# Fitting a minibinder to ribonuclease HII

The starting design is a 68-residue minibinder that lays a long N-terminal loop and two helices against ribonuclease HII from Actinomycetes. All structures and binding effects described here come from computational prediction, and none has been measured.

Target sequence: MSAGRSERLAGQRPWLVRRDSGLYGYERALGRAGLAPVAGADEAGRGACAGPLVAAAVILSPDRSRQITGLKDSKLMTAKARDRAYDEIRSKALDWSVVAVGSAECDRLGMHVANIQALRRAVLRLERRPEFVITDGFGVDGIGAPGLAMWKGDRVAACVAAASVIAKVTRDRIMTELAQTYPAYGFEVHKGYCTAEHQAALDRLGPCVEHRRRFDNVVAAERATQSRPAVDRTGHDETRLEWQR

Starting binder sequence: MIKFNKKFPDFRLSSMPIEEQDKIMKEKHKKHLKSLPDYSEEEKQELREEFENFQAFLRYVAEYFKKR

The two are predicted to dock like this:
Amino acid sequence: MSAGRSERLAGQRPWLVRRDSGLYGYERALGRAGLAPVAGADEAGRGACAGPLVAAAVILSPDRSRQITGLKDSKLMTAKARDRAYDEIRSKALDWSVVAVGSAECDRLGMHVANIQALRRAVLRLERRPEFVITDGFGVDGIGAPGLAMWKGDRVAACVAAASVIAKVTRDRIMTELAQTYPAYGFEVHKGYCTAEHQAALDRLGPCVEHRRRFDNVVAAERATQSRPAVDRTGHDETRLEWQR
Amino acid sequence: MIKFNKKFPDFRLSSMPIEEQDKIMKEKHKKHLKSLPDYSEEEKQELREEFENFQAFLRYVAEYFKKR
Repeated sequence: MSAGRSERLAGQRPWLVRRDSGLYGYERALGRAGLAPVAGADEAGRGACAGPLVAAAVILSPDRSRQITGLKDSKLMTAKARDRAYDEIRSKALDWSVVAVGSAECDRLGMHVANIQALRRAVLRLERRPEFVITDGFGVDGIGAPGLAMWKGDRVAACVAAASVIAKVTRDRIMTELAQTYPAYGFEVHKGYCTAEHQAALDRLGPCVEHRRRFDNVVAAERATQSRPAVDRTGHDETRLEWQR
Repeated sequence: MIKFNKKFPDFRLSSMPIEEQDKIMKEKHKKHLKSLPDYSEEEKQELREEFENFQAFLRYVAEYFKKR
């Protein structure tokens, strides 16, 4: 064991990646083990009462010149910083994917199953086959590769942080488009989350087709508006909600 | 700074059984070492030890969450 290599490995505990190795530490350790390429996966919109659940998967380059600037938890980034990171990931990553699971399907599956399926679909949609997958929150079956689920993985692993940015930016843009189809709910501001503004619109208008009907606040709003003449409670053009990468 | 013990609540194994993960990872690791003709045997032994510690880490994670 050479002294130079021993000191590098000793500074990074072999089965516990040191925090001072930065966000790329897990991917480097997995690469040394022969488990590259590594994909990270994350979702956006699990807690929203309207709109799709979006998941993304990302394989980042091991090349230092292709590292993504300013990557961290997407929720802690400004919208401008997320947009810049989104563009940078798309140009510098070795591969990336994004999928959407519509609100009706989320209702049919339940949010837990929908979340796992969205993550699985995002990973399986990658053109490069990962040898190891890191997911945020939940372990995912059916991907044919070993993996590890991480709580707060977007603070720990760069590929998960990159996936969180892709998922968040994509979902926010979908919600902005939905605001054009359903302008009275405020989707461009609250992105389908259950803010006071969103609940007020729900109570006035009732749910549209994009609302997740298993959410208690949506059920309550539907009941409250059923005693009044119907107002655009159903969407006609769900095809505007479907998209591919 | 996150202490070592806090990292275990941050991890869960994937849904693939740990025995299947071990098998896949061992095959990939063995193939990986054969692809490194420029590494000395000492350097390859370092990589084997790191990999074995990683496998032990994953088994520890699996046992930890099985008991909870």

The binder's loop runs alongside a target strand, with binder D10, R12 and S14 forming backbone hydrogen bonds to target W151, A149 and G147, respectively. Within this stretch, binder F11 rests against target Y26, L148 and M150.

In the binder's first helix, Q21, I24 and M25 gather around target P146, while binder H29 and H32 hydrogen-bond to the backbone of target A33 and R32. The second helix sets F54 against target L30 and F132. Salt bridges join binder K28 to target E131 and binder E50 to target R32.

Each round makes one swap in the template, meaning the best design so far.

## 1. H29L

Leucine replaces H29 in the binder's first helix, and the variant scores far below the template. The histidine lies against target A33 and hydrogen-bonds to its backbone. With leucine, no reliable binding arrangement is predicted.

Leucine offers comparable bulk but has no polar group on its side chain. The likely inference is that the backbone at this end of the target helix needs a hydrogen-bonding partner, although the change from a flat ring to a branched shape may also matter. H29 stays.

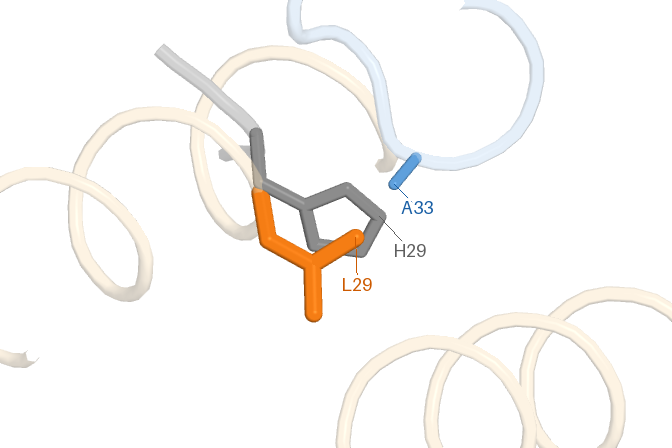
H29L beside target A33, with the old side chain in gray, the new one in orange and the target in blue. In every panel, a dashed line is a polar contact in that particular model; the text counts only contacts that most of the models share.

## 2. D10N

Changing D10 to asparagine in the binder's loop gives a design that scores about level with the template. The aspartate pairs with target W151 through its backbone, whereas the asparagine has no persistent contact with the target. Binder H29 also stops packing against target A33.

Neither these losses nor the removal of a negative charge carries an evident net cost, suggesting that this end of the loop has some latitude. The swap is not carried forward.

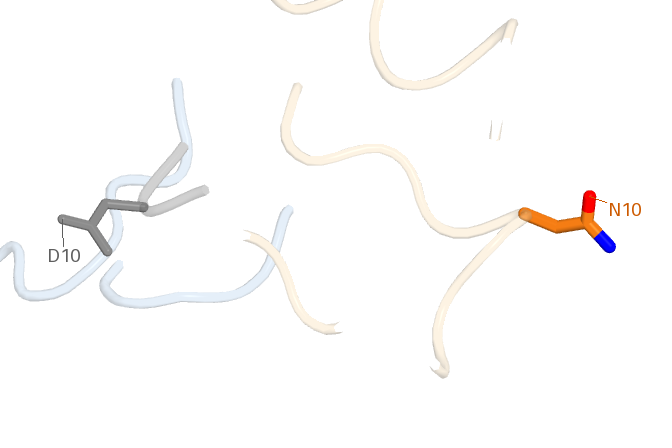
D10N, with the old binder overlaid on the new pose and no target residue near enough to draw.

## 3. Q21L

With leucine in place of Q21 in the first helix, the binder scores far below the template. The glutamine packs against target P146 and hydrogen-bonds to the backbone of target G147. The leucine variant cannot be placed on the target with confidence.

Glutamine's amide ties the helix to the same target strand that the binder's loop follows. Leucine could in principle cover a proline ring, but it cannot supply that polar link, which plausibly explains the drop. The template keeps Q21.

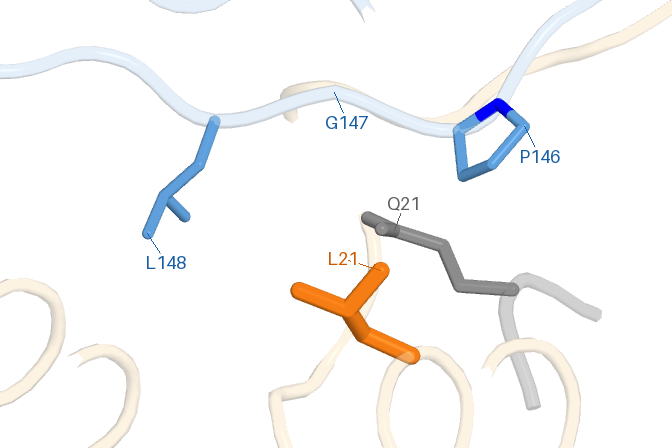
Q21L with target P146, G147 and L148.

## 4. D10Y

Tyrosine at binder loop position 10 scores about the same as the template's aspartate. The backbone hydrogen bond to target W151 persists, and the tyrosine adds packing against that tryptophan. The binder shifts, bringing its F57 against target P14.

An aromatic ring is a natural partner for tryptophan, yet the added contact yields no clear gain in predicted binding. The template is unchanged.

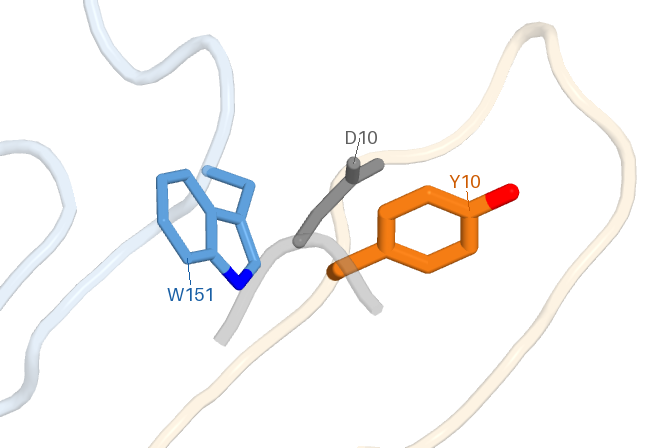
D10Y next to target W151.

## 5. M1A

The binder's first residue is shortened from methionine to alanine, and the result scores on a par with the template. Neither residue holds a lasting contact with the target, so little seems to depend on the size of this terminal side chain. Packing between binder H29 and target A33 drops out, again without an apparent penalty. The swap is set aside.

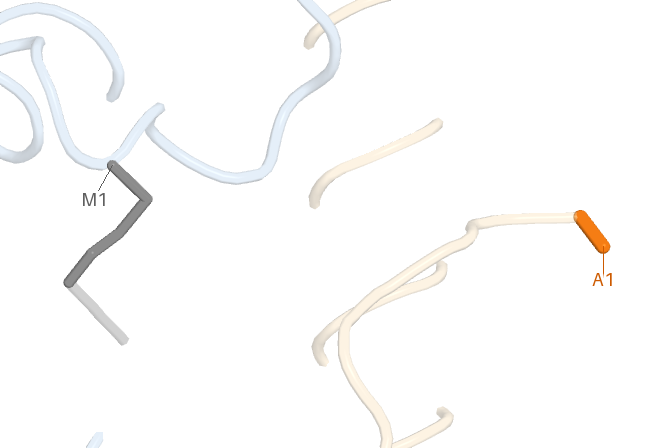
M1A, with the old binder superimposed on the new pose and no target residue within drawing range.

## 6. M25A

Trimming M25 to alanine in the binder's first helix produces a variant that scores below the template. Methionine's long, flexible side chain spans a hydrophobic patch made of target L35, F132 and P146. Alanine reaches only L35, the binder changes position, and its H29 no longer packs against target A33.

That last loss also occurs in rounds 2 and 5 at no clear cost, so poorer coverage of the hydrophobic patch is the likelier cause. M25 is retained.

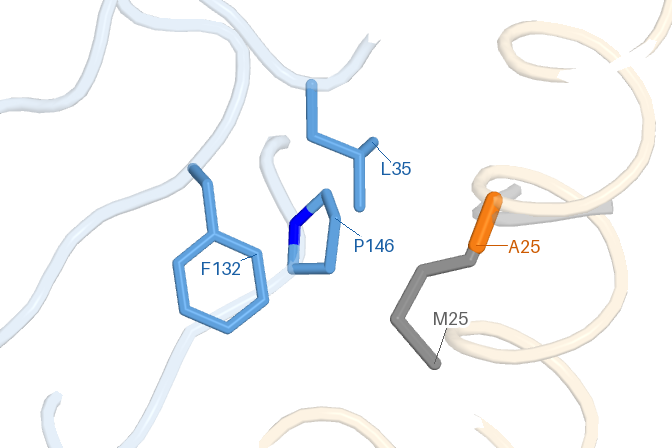
M25A among target L35, F132 and P146.

## 7. F11E

Glutamate takes the place of F11 in the binder's loop, and the design scores far below the template. The phenylalanine ring nestles against target Y26, L148 and M150, while the glutamate variant has no dependable predicted placement.

These aromatic and aliphatic neighbors suit a large nonpolar ring. Glutamate probably forfeits that packing and also brings a charge that is costly to remove from water. F11 remains in the template.

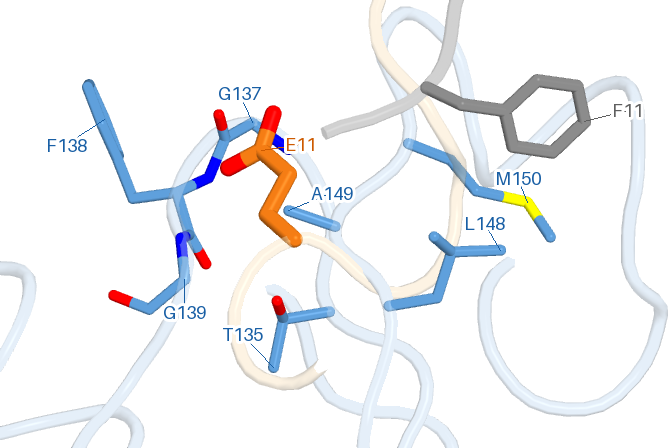
F11E, with the variant laid onto the earlier design's pose near target residues including L148, A149 and M150.

## 8. L13P

Proline replaces L13 in the binder's loop, and the variant scores far above the template. The leucine only grazes target G139, G147, L148 and A149, and the proline merely brushes G139. As the binder resettles, its F57 gains packing against target P14 and its H29 loses packing against target A33.

These contacts do not account for so large a gain. One possibility is that proline, whose ring restricts backbone rotation, holds the loop near the shape it needs to follow the target strand. The L13P design becomes the template.

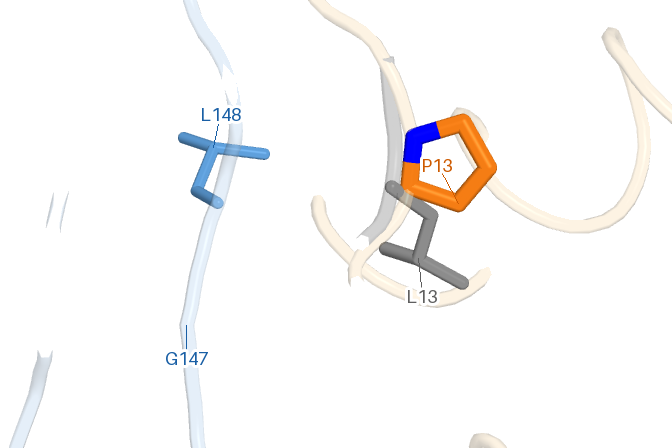
L13P alongside target G147 and L148.

## 9. D10N

Made in the loop that now carries P13, the D10N swap scores about even with the template. Aspartate and asparagine both pack against target W151 and share a backbone hydrogen bond with it. The pose moves, and binder F8 picks up contact with target L16.

A bond between main-chain atoms does not require a particular side chain, which fits the lack of change. The template keeps D10.

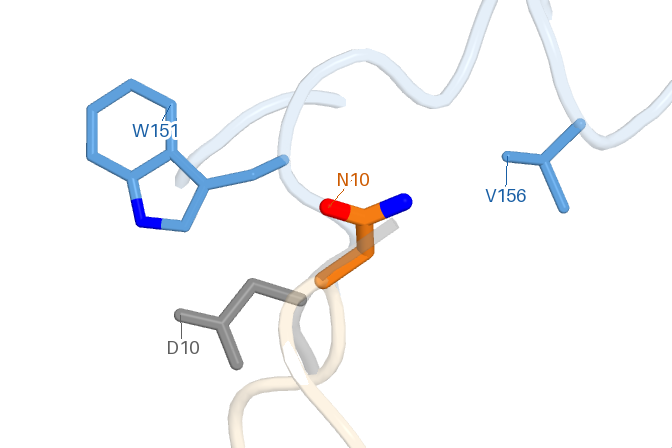
D10N with target W151 and V156.

## 10. F8K

Exchanging F8 for lysine in the binder's loop leaves the design scoring roughly where the template does. The phenylalanine leans on target W15, while the lysine finds no regular partner on the target.

As in round 7, a charged residue replaces an aromatic one, but this ring appears dispensable. Its contact is probably peripheral, leaving lysine free to face the solvent. The swap is not adopted.

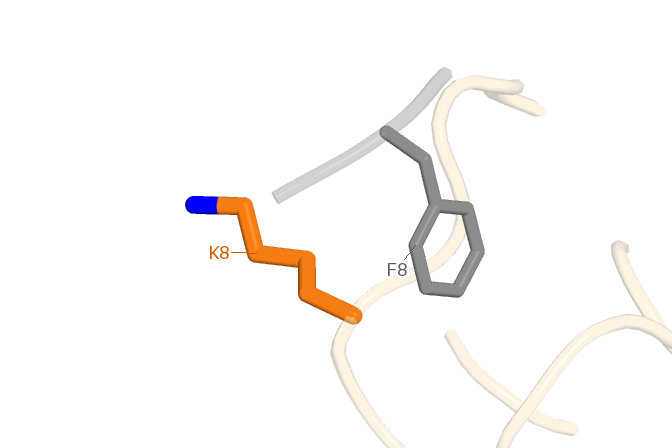
F8K, with the old binder placed over the new pose and no target residue close enough to show.

## 11. E63P

When proline replaces E63 in the binder's second helix, the design scores far below the template. Neither residue engages the target steadily, but the pose changes and binder L58 loses its packing against target L148.

Proline lacks the amide hydrogen needed for regular helical hydrogen bonding. It may therefore bend or fray the helix and displace interface residues a turn or two away. A position with no direct contact can still matter through the fold, and E63 stays.

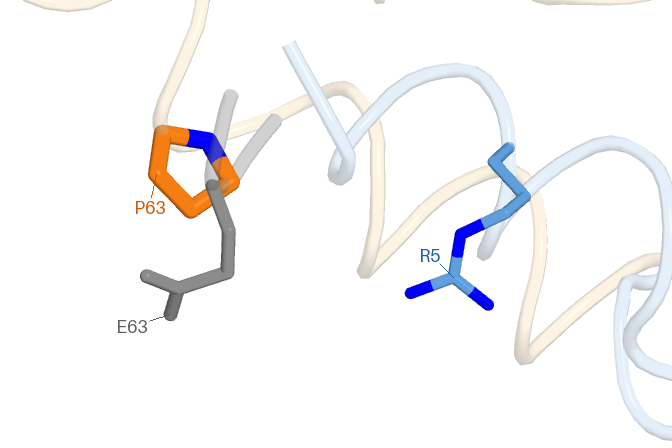
E63P with target R5.

## 12. S15P

Proline in place of S15 in the binder's loop scores above the template. The serine packs only against target D141, whereas the proline ring lies along G139, V140 and D141 of that target loop. Elsewhere, binder H29 regains its packing against target A33, and binder K28 loses contact with target L35.

The broader fit probably helps, and further stiffening of the binder's loop may contribute too. S15P joins L13P in the template.

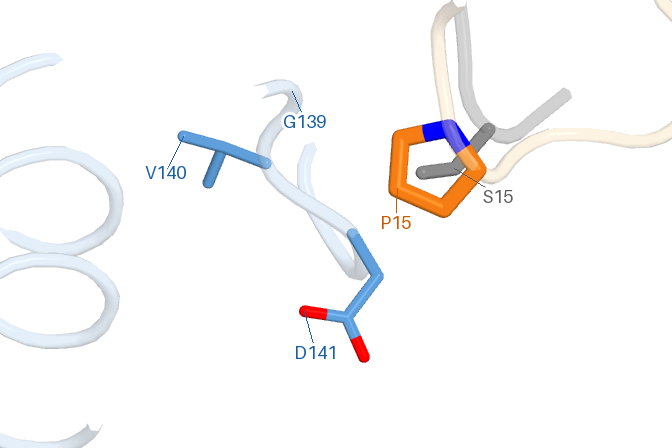
S15P against target G139, V140 and D141.

## 13. S14R

Arginine is substituted for S14, between the binder's new loop prolines, and the variant scores far below the template. The serine sits against target G147. Arginine keeps that contact and adds a hydrogen bond to the backbone of target V140, but the binder shifts. Packing is lost between binder H29 and target A33, and between binder F54 and target L35.

A reasonable reading is that a constrained loop cannot fit so long a charged side chain here without disturbing the wider interface, at a cost the new bond does not repay. S14 is kept.

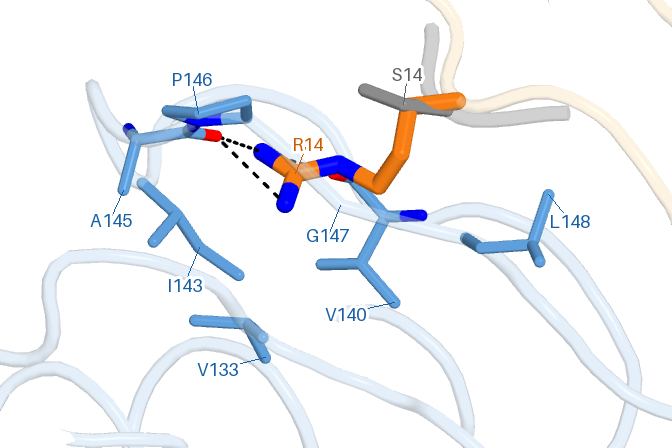
S14R amid target residues including V140, I143, P146 and G147.

## 14. D10N

With both P13 and P15 in the binder's loop, D10N once more scores about level with the template. The pose shifts, but the backbone hydrogen bond to target W151 is present before and after.

The same outcome in three different templates suggests that the negative charge at binder position 10 contributes little to predicted binding. The template stands.

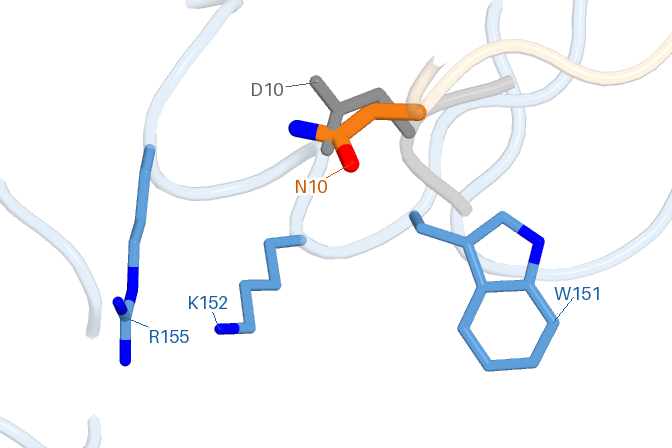
D10N near target W151, K152 and R155.

## 15. F11Y

Converting F11 to tyrosine in the binder's loop gives a variant that scores much like the template. The ring still packs against target Y26, L148 and M150, and in a shifted pose the tyrosine also hydrogen-bonds to Y26.

Set beside the glutamate of round 7, this points to ring packing as the main contribution at this position. The extra bond may do no more than offset the hydroxyl's lost interactions with water. The template retains F11.

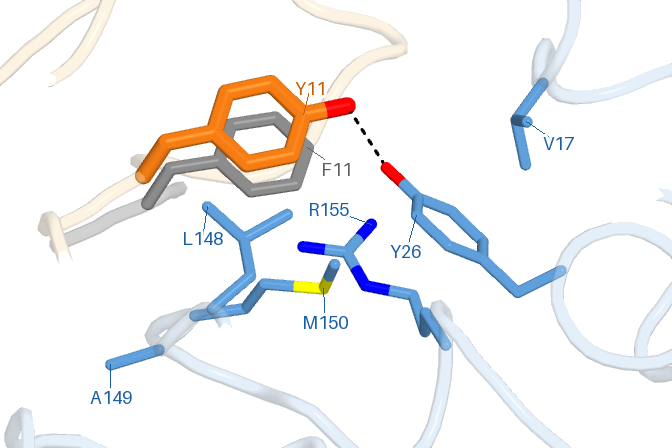
F11Y with surrounding target residues including Y26, L148 and M150.

## The resulting design and what the target favors

The best design overall carries L13P and S15P. It scores far above the starting design, and its interface is predicted with confidence.

Final binder sequence: MIKFNKKFPDFRPSPMPIEEQDKIMKEKHKKHLKSLPDYSEEEKQELREEFENFQAFLRYVAEYFKKR

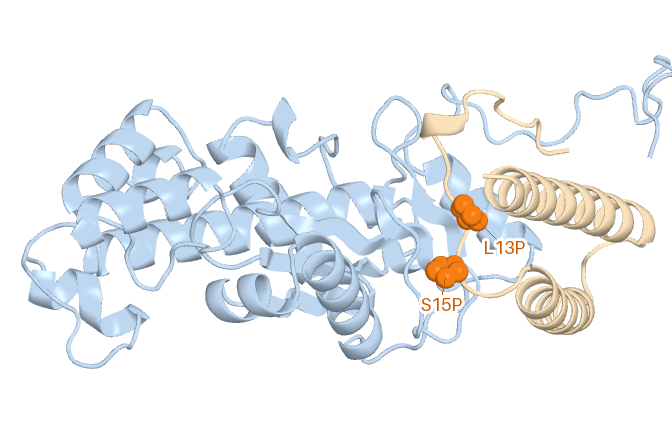
The whole final complex, with the target in pale blue, the binder in pale orange and the side chains changed by L13P and S15P as orange spheres.

The predictions favor a binder whose loop pairs backbone to backbone with target A149 and W151 and presents an aromatic ring, phenylalanine or tyrosine, from position 11 to target Y26, L148 and M150. They favor proline at binder positions 13 and 15, probably for loop shape and, at 15, for a broader fit along target G139 to D141. Between the prolines, a small serine is much preferred to arginine.

In the binder's first helix, the modelled interface calls for side chains that can hydrogen-bond at positions 21 and 29, where glutamine and histidine reach the backbone of target G147 and A33. Binder position 25 suits a long hydrophobic residue such as methionine, bridging target L35 and P146. The salt bridges from binder K28 and E50 and the nonpolar packing of binder F54, F57 and L58 support this arrangement in the model, although no round tests them directly.

Binder positions 1, 8 and 10 tolerate the swaps tried but gain nothing clear from them. The changes to the binder that the predictions advise against are leucine at 21 or 29, an acidic residue at 11, a short side chain at 25, a bulky charged one at 14, and proline within the second helix at 63.